# Fitting a nanobody to a cyanobacterial thioesterase

A surface that mixes charged groups with greasy side chains poses an awkward chemical problem. A binder gains by covering the nonpolar parts, but each polar group it shields from water needs a new hydrogen-bonding partner. This site on a thioesterase from Cyanobacteriota is such a surface, with glutamates and lysines among leucine, isoleucine and tyrosine.

Target sequence: MNQEKLLPFETSLSLVVRTYDIDFAGIVSNIVFIRWLEDLRCEILVNHLSIADQLQNGIAPLLIQTKIDYKKSITMTDKPMGTMWISKLKAFKWFVNAEIAIDGIVMATAEQTGCFIDLTTRRPVPVPAELQQKYLEYDQI

Starting nanobody: DVQLVESGGGLVQPGGSLRLSCAASESIFTGNNMAWYRQGPGEQRELVAVIKSNGIPLYADSVKGRFTISRDNAKNMVYLLMSNLRPEDTAVYYCNRPAADPWGQGTQVTVSS

Predicted starting complex, target first:
């Protein structure tokens, strides 16, 4: 994690490992990491563009691609912390990076890419101007 | 429900000190970077300082060396110790997560002789 810079929209969550998250090998299933990434994306979005505003405007984010590097296994007694930030905003695409760590040791890293869609037409729409403006504020510090 | 409450502002002479406090709800505070912003008369709100969730502070150049940001994770509190205050520090000061909505009411700091 770059400690000398404020990463855009940087958000952290304490992640809970539940008994049903554990696979046959006794470690957290790879699929659970996908759910954790969604939780982080939701936390970023609710803090900066409310779900009520999205529904009123008839738009929603759509995930296009996920890349995860599974570096170290997580067990049921672990208390992982997820951190996510927006690494780039383009006119129609958003990009996020994430780390899942235990006591500062990186267990997994991820990159996700998506867009926003109109809920009626199902066509891509530009990234909301509110997010674009807030993203530019991080370049100034 | 009120989620951000800034306090500790007031009138102070140039060269003086003030300590601002921010009480945040657990949902706003826990695991998040926290920041102080300020807005002077007729100006846009500007970022003053950030205290990262791991305790590392970041400062705007205009306040570096004079202001100290800190956090108390047990109490969900953020503080801004302002020293050697100048008239240009006059503003309403706001606490929040960086670039998040909504904002609290802020606390007025006025530096005047």
């Amino acid at each position: 994690m770059n400690q000398e810079k404020l990463l855009p929209f940087e958000t952290s969550l304490s992640l809970v490992v539940r008994t049903y998250d554990i696979d046959f090998a006794g470690i957290v299933s790879n699929i659970v990491f996908i759910r954790w990434l969604e939780d982080l994306r939701c936390e970023i979005l609710v803090n900066h563009l409310s779900i009520a505003d999205q529904l009123q405007n008839g738009i929603a984010p759509l995930l296009i691609q996920t890349k995860i590097d599974y570096k170290k296994s997580i067990t049921m007694t672990d208390k992982p912390m997820g951190t996510m930030w927006i690494s780039k905003l383009k006119a129609f695409k958003w990009f996020v990076n994430a780390e899942i760590a235990i006591d500062g040791i990186v267990m997994a890293t991820a990159e996700q890419t998506g867009c926003f869609i109109d809920l009626t037409t199902r066509r891509p729409v530009p990234v909301p101007a509110e997010l674009q403006q807030k993203y530019l504020e991080y370049d100034q510090i | 429900d009120v989620q951000l409450v800034e306090s500790g502002g007031g009138l102070v002479q140039p060269g003086g000190s003030l300590r601002l406090s921010c009480a945040a709800s657990e949902s706003i505070f826990t695991g998040n970077n926290m920041a102080w912003y300020r807005q002077g008369p007729g100006e846009q709100r500007e970022l003053v300082a950030v205290i990262k969730s791991n305790g590392i502070p970041l400062y705007a150049d205009s306040v570096k060396g004079r202001f100290t940001i800190s956090r108390d994770n047990a109490k969900n509190m953020v503080y801004l110790l302002m020293s050697n205050l100048r008239p240009e520090d006059t503003a309403v000061y706001y606490c929040n997560r960086p670039a998040a909505d909504p904002w609290g009411q802020g606390t007025q700091v006025t530096v005047s002789s």

Every structure and binding outcome here was predicted, and none came from a measurement. Each variant was built from and compared with the reference, meaning the best design up to that point. Substitutions were all in the nanobody, and numbering runs sequentially along each chain rather than following an antibody scheme.

## The binding loops and the target's two ends

The first variant changed lysine 52 to histidine in CDR2 and proline 98 to leucine in CDR3, and was expected to be a weaker binder. Lys52 had formed a salt bridge with the target's Glu10 and a hydrogen bond to its Lys5 backbone. Pro98 had rested against target Leu6 and Tyr138, hydrogen-bonding to the latter through its backbone. Histidine is shorter than lysine and mostly uncharged, which may have cost the salt bridge, but the variant could not be placed reliably and neither substitution was tested alone.

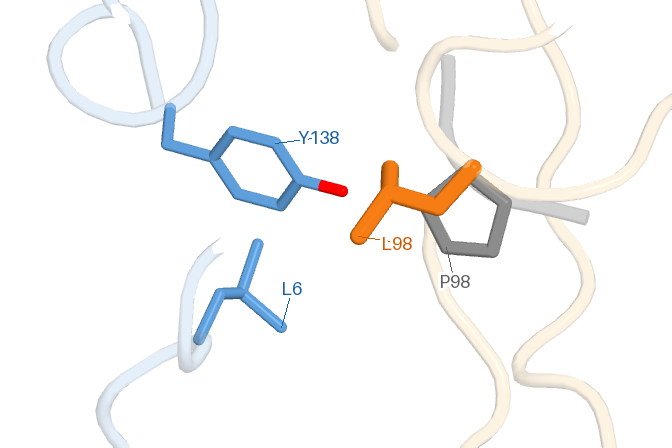
Proline 98 to leucine, with the old side chain in gray, the new one in orange, and target Leu6 and Tyr138 in blue. Dashes in these pictures mark polar contacts in a single prediction; the text counts only contacts that most of the models share.

Changing isoleucine 56 to leucine in CDR2 was predicted to be harmless but no improvement, so the starting design remained the reference. Ile56 had leaned on target Gln3. Leucine offers similar nonpolar bulk, although its modelled position was too uncertain to show whether that contact survived.

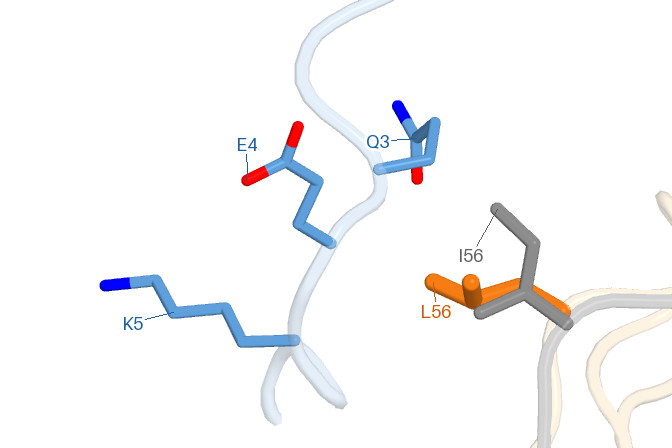
Isoleucine 56 to leucine beside target Gln3, Glu4 and Lys5.

Next came glycine 31 to histidine in CDR1, with arginine 97 to leucine and proline 98 to tryptophan in CDR3. This variant was less likely to bind, by the model. Gly31 had only grazed target Ser12, while Arg97 had made a hydrogen bond to target Asn47 that a leucine side chain cannot supply. With Pro98 also replaced and no dependable structure, the cause stayed unresolved.

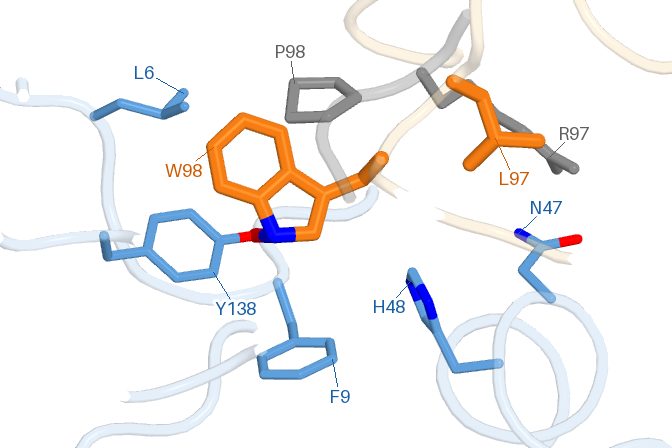
Proline 98 to tryptophan and arginine 97 to leucine, with target Leu6, Phe9, Asn47, His48 and Tyr138.

## CDR3 at the C-terminal tail

Combining asparagine 33 to valine in CDR1 with alanine 99 to lysine in CDR3 was predicted to be very helpful, and this variant became the reference. Val33 kept asparagine's contact with target Leu6 and lay against Glu10 instead of hydrogen-bonding to it. Ala99 had bonded through its backbone to target His48 and Lys134, whereas Lys99 lay along target Glu137 and Tyr138 and bonded to the Glu137 backbone.

The surroundings shifted too. The nanobody's framework residues Tyr37 and Leu47 reached target Asp139, the tyrosine with a hydrogen bond. Meanwhile, its Asp101 lost a salt bridge to target Lys134, and Pro98 lost its contact with target Leu6 and its bond to Tyr138.

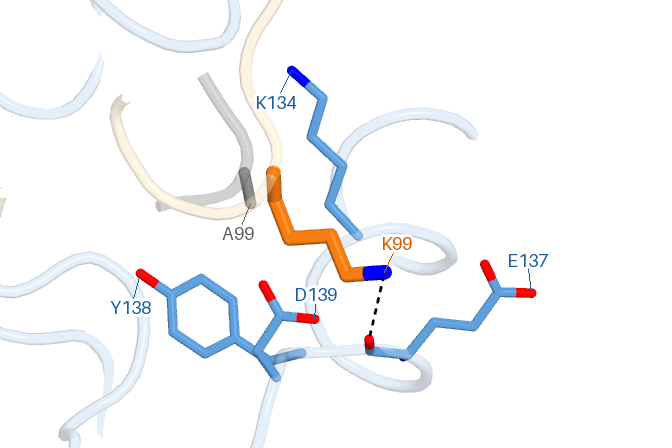
Alanine 99 to lysine among target Lys134, Glu137, Tyr138 and Asp139.

Changing lysine 99 to serine gave what was expected to be a much weaker binder. Serine still hydrogen-bonded to target Glu137, and Pro98 recovered its earlier contacts, but the framework let go of target Asp139. Since Val33 stayed, this variant isolated the value of the lysine, whose length and positive charge probably suited the acidic tail.

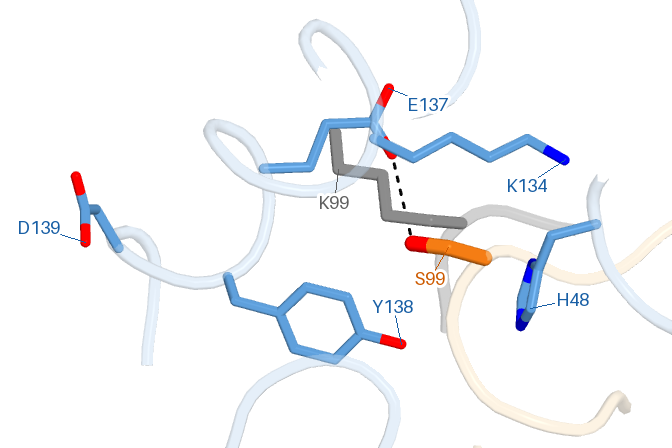
Lysine 99 to serine, with target His48, Lys134, Glu137, Tyr138 and Asp139.

## The target's strands and tail

In CDR2, serine 53 to tyrosine was predicted to be helpful and was carried forward. Serine's hydrogen bond to target Ser12 gave way to an aromatic side chain lying against both Ser12 and Met81. Covering more of these strands plausibly outweighed a small polar contact that water could replace.

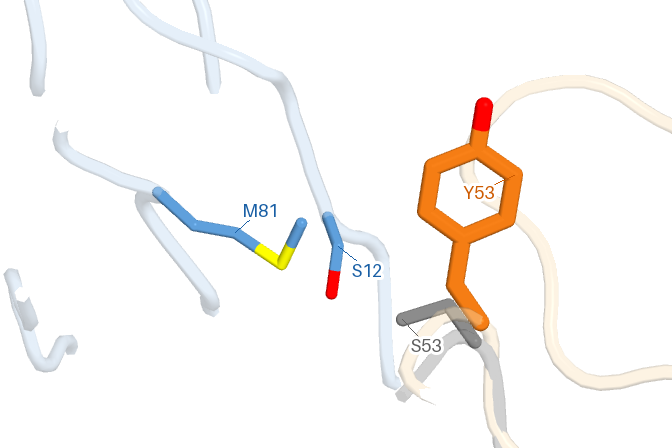
Serine 53 to tyrosine next to target Ser12 and Met81.

With Tyr53 in place, lysine 99 to serine was tried again, and the model found binding far less likely. Serine touched target Lys134 and Tyr138 and bonded to Glu137, yet the nanobody's Tyr37 parted from target Asp139, and its Ala60 from target Ile141. The repetition suggested that Lys99 helped hold the tail against the framework.

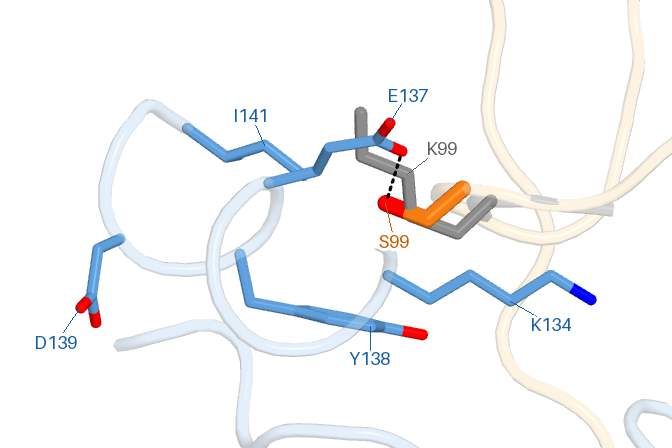
Lysine 99 to serine, with target Lys134, Glu137, Tyr138, Asp139 and Ile141.

## Around the target's Glu10, Asn47 and Tyr138

The pairing of valine 33 to alanine with proline 98 to threonine was predicted to be very harmful. In the reference, Val33 had touched target Glu10 and Pro98 had touched target Tyr138. Alanine covers less surface and threonine lacks proline's rigid ring, so either could have loosened the fit, but no trustworthy arrangement emerged to distinguish them.

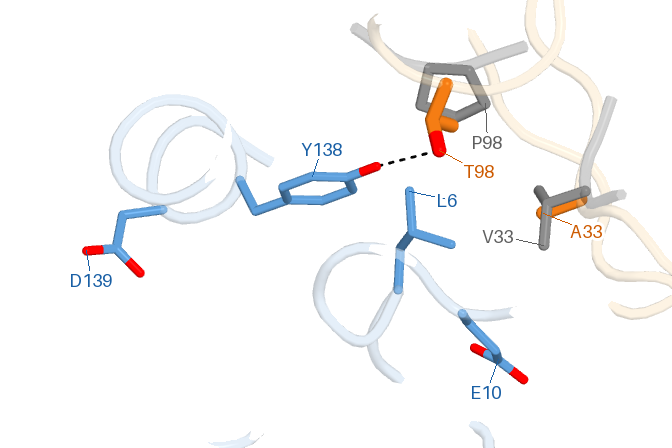
Proline 98 to threonine and valine 33 to alanine near target Leu6, Glu10, Tyr138 and Asp139.

A single CDR1 substitution, asparagine 32 to leucine, was expected to weaken binding. Leucine stayed against target Asn47 but could not reproduce asparagine's hydrogen bond to it. A new salt bridge from the nanobody's Lys99 to target Asp139 did not compensate, suggesting that Asn47 was better served by a polar partner.

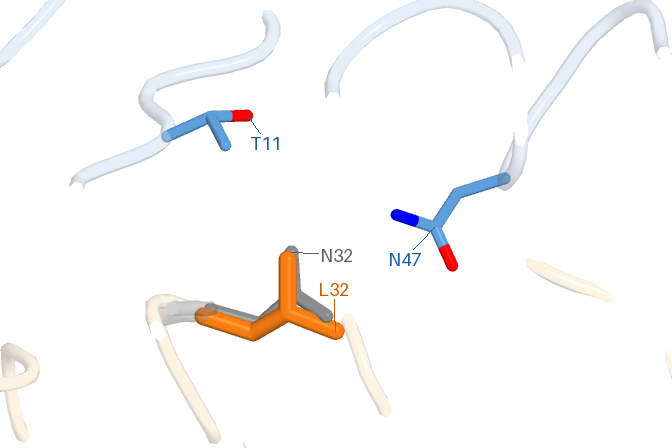
Asparagine 32 to leucine beside target Thr11 and Asn47.

Another variant carried serine 27 to asparagine and asparagine 32 to alanine in CDR1, plus lysine 52 to methionine in CDR2. By the model, it was much less likely to bind. Ser27 had only brushed target Asn47, but Asn32 had hydrogen-bonded to it, and Lys52 had paired with target Glu10. Neither alanine nor methionine has the chemistry for those jobs. That offered a plausible explanation, though the variant's placement was uncertain and the effects could not be separated.

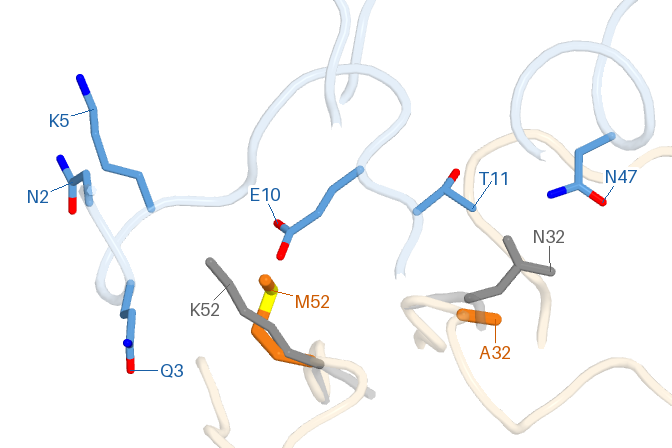
Lysine 52 to methionine and asparagine 32 to alanine, overlaid on the earlier design's pose, with target Asn2, Gln3, Lys5, Glu10, Thr11 and Asn47.

On its own, proline 98 to tryptophan was predicted to be very harmful. The model did not settle on a bound arrangement, so the new contacts were unknown. The large indole may have fitted poorly where proline had met target Tyr138, or CDR3 may have needed proline's backbone constraint.

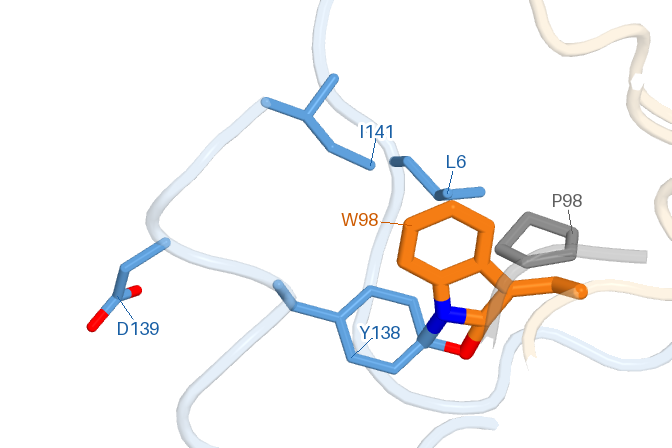
Proline 98 to tryptophan, with target Leu6, Tyr138, Asp139 and Ile141.

Threonine 30 to serine, leucine 58 to phenylalanine and lysine 99 to alanine altered CDR1, CDR2 and CDR3 respectively, and the result was expected to be a far weaker binder. Position 30 lost a faint contact with target Glu43. Leu58 had nestled among target Glu4, Lys5, Leu6 and Ile141, whereas phenylalanine only skimmed Glu4. Ala99 lacked the bond to target Glu137, and the framework's Tyr37 and Ala60 again left the tail. This echoed the Ser99 variants, although Phe58 may have shared the blame.

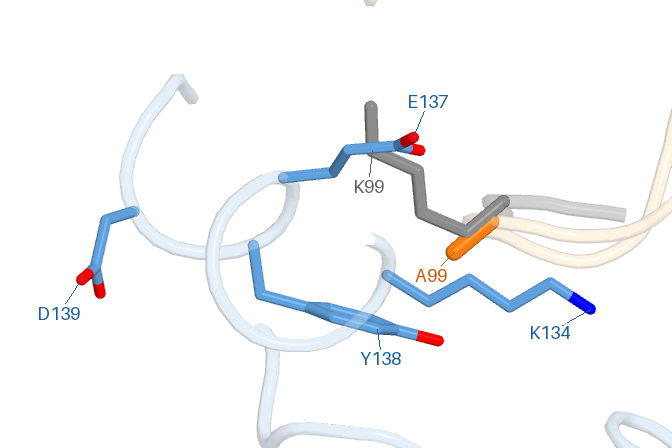
Lysine 99 to alanine among target Lys134, Glu137, Tyr138 and Asp139.

With asparagine 32 to glutamine and proline 98 to tyrosine, the modelled likelihood of binding fell sharply. The local contacts did not explain why: glutamine kept a hydrogen bond to target Asn47, and tyrosine touched target Leu6 and Tyr138. Farther away, however, the same framework contacts with the tail disappeared, even with Lys99 present.

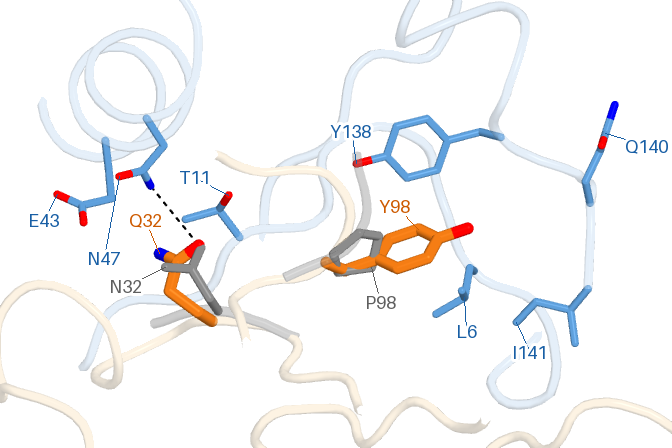
Proline 98 to tyrosine and asparagine 32 to glutamine, with target residues including Leu6, Asn47 and Tyr138.

## CDR1 beside the target's Ser12 and Glu43

Glycine 31 to serine in CDR1, asparagine 54 to threonine in CDR2 and alanine 100 to glycine in CDR3 were together predicted to be helpful, and all three entered the reference. Ser31 retained glycine's backbone-to-backbone hydrogen bond with target Ser12, while adding bonds to that backbone and to target Glu43. The nanobody's Arg97 also settled against target Asn47. Thr54 scarcely reached target Met81, and position 100 made no lasting contact before or after. The new hydrogen bonds offered a possible explanation, but no variant isolated their contribution.

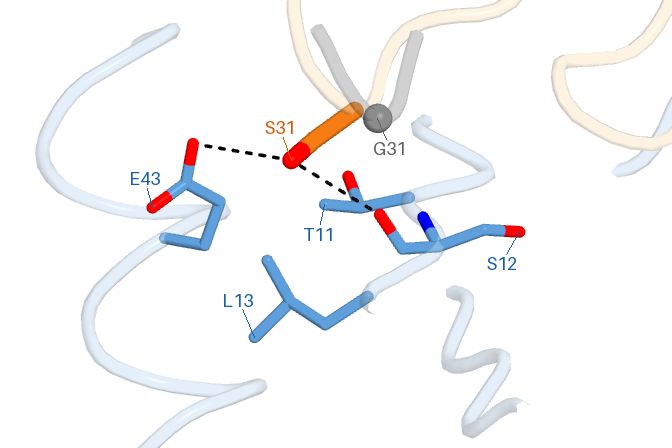
Glycine 31 to serine beside target Thr11, Ser12, Leu13 and Glu43.

Changing serine 31 to threonine was expected to give a weaker binder, so serine stayed. Threonine kept the backbone pairing with target Ser12 and the bond to Glu43, and gained close contact with Ser12 and Leu13. However, the additional bond to the Ser12 backbone vanished, and the nanobody's Val33 lost touch with target Leu6. The extra methyl group may have nudged the loop out of position.

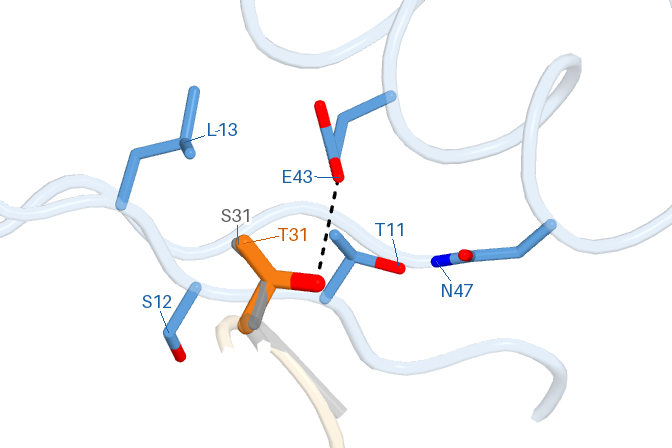
Serine 31 to threonine, with target Thr11, Ser12, Leu13, Glu43 and Asn47.

## The whole interface

The best design carried Ser31, Val33, Tyr53, Thr54, Lys99 and Gly100. Its interface was modelled with confidence, and it was expected to be a far stronger binder than the starting nanobody.

Final sequence: DVQLVESGGGLVQPGGSLRLSCAASESIFTSNVMAWYRQGPGEQRELVAVIKYTGIPLYADSVKGRFTISRDNAKNMVYLLMSNLRPEDTAVYYCNRPKGDPWGQGTQVTVSS

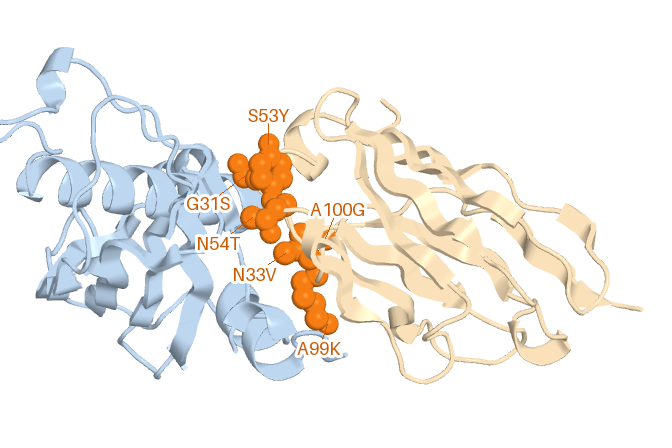
The final complex, with the target in pale blue, the nanobody in pale orange, and side chains that differ from the start as orange spheres.

For this target, the predictions favored a long, positive side chain at nanobody position 99 and proline at 98, with framework Tyr37 reaching target Asp139. In CDR1 they favored a small hydroxyl-bearing residue at 31 for target Ser12 and Glu43, and a polar amide at 32 for target Asn47. An aromatic ring at 53 suited the strand surface. The best design also kept Lys52 paired with target Glu10, Arg97 bonded to target Asn47, and nonpolar Val33 and Leu58 against target Leu6, although none of these was tested alone.

The predictions argued against shortening residue 99, putting bulk at 98, making 32 nonpolar or branching 31. They also argued for watching contacts far from a substitution, because every variant that lost the link between the nanobody's Tyr37 and the target's Asp139 was expected to bind much more weakly.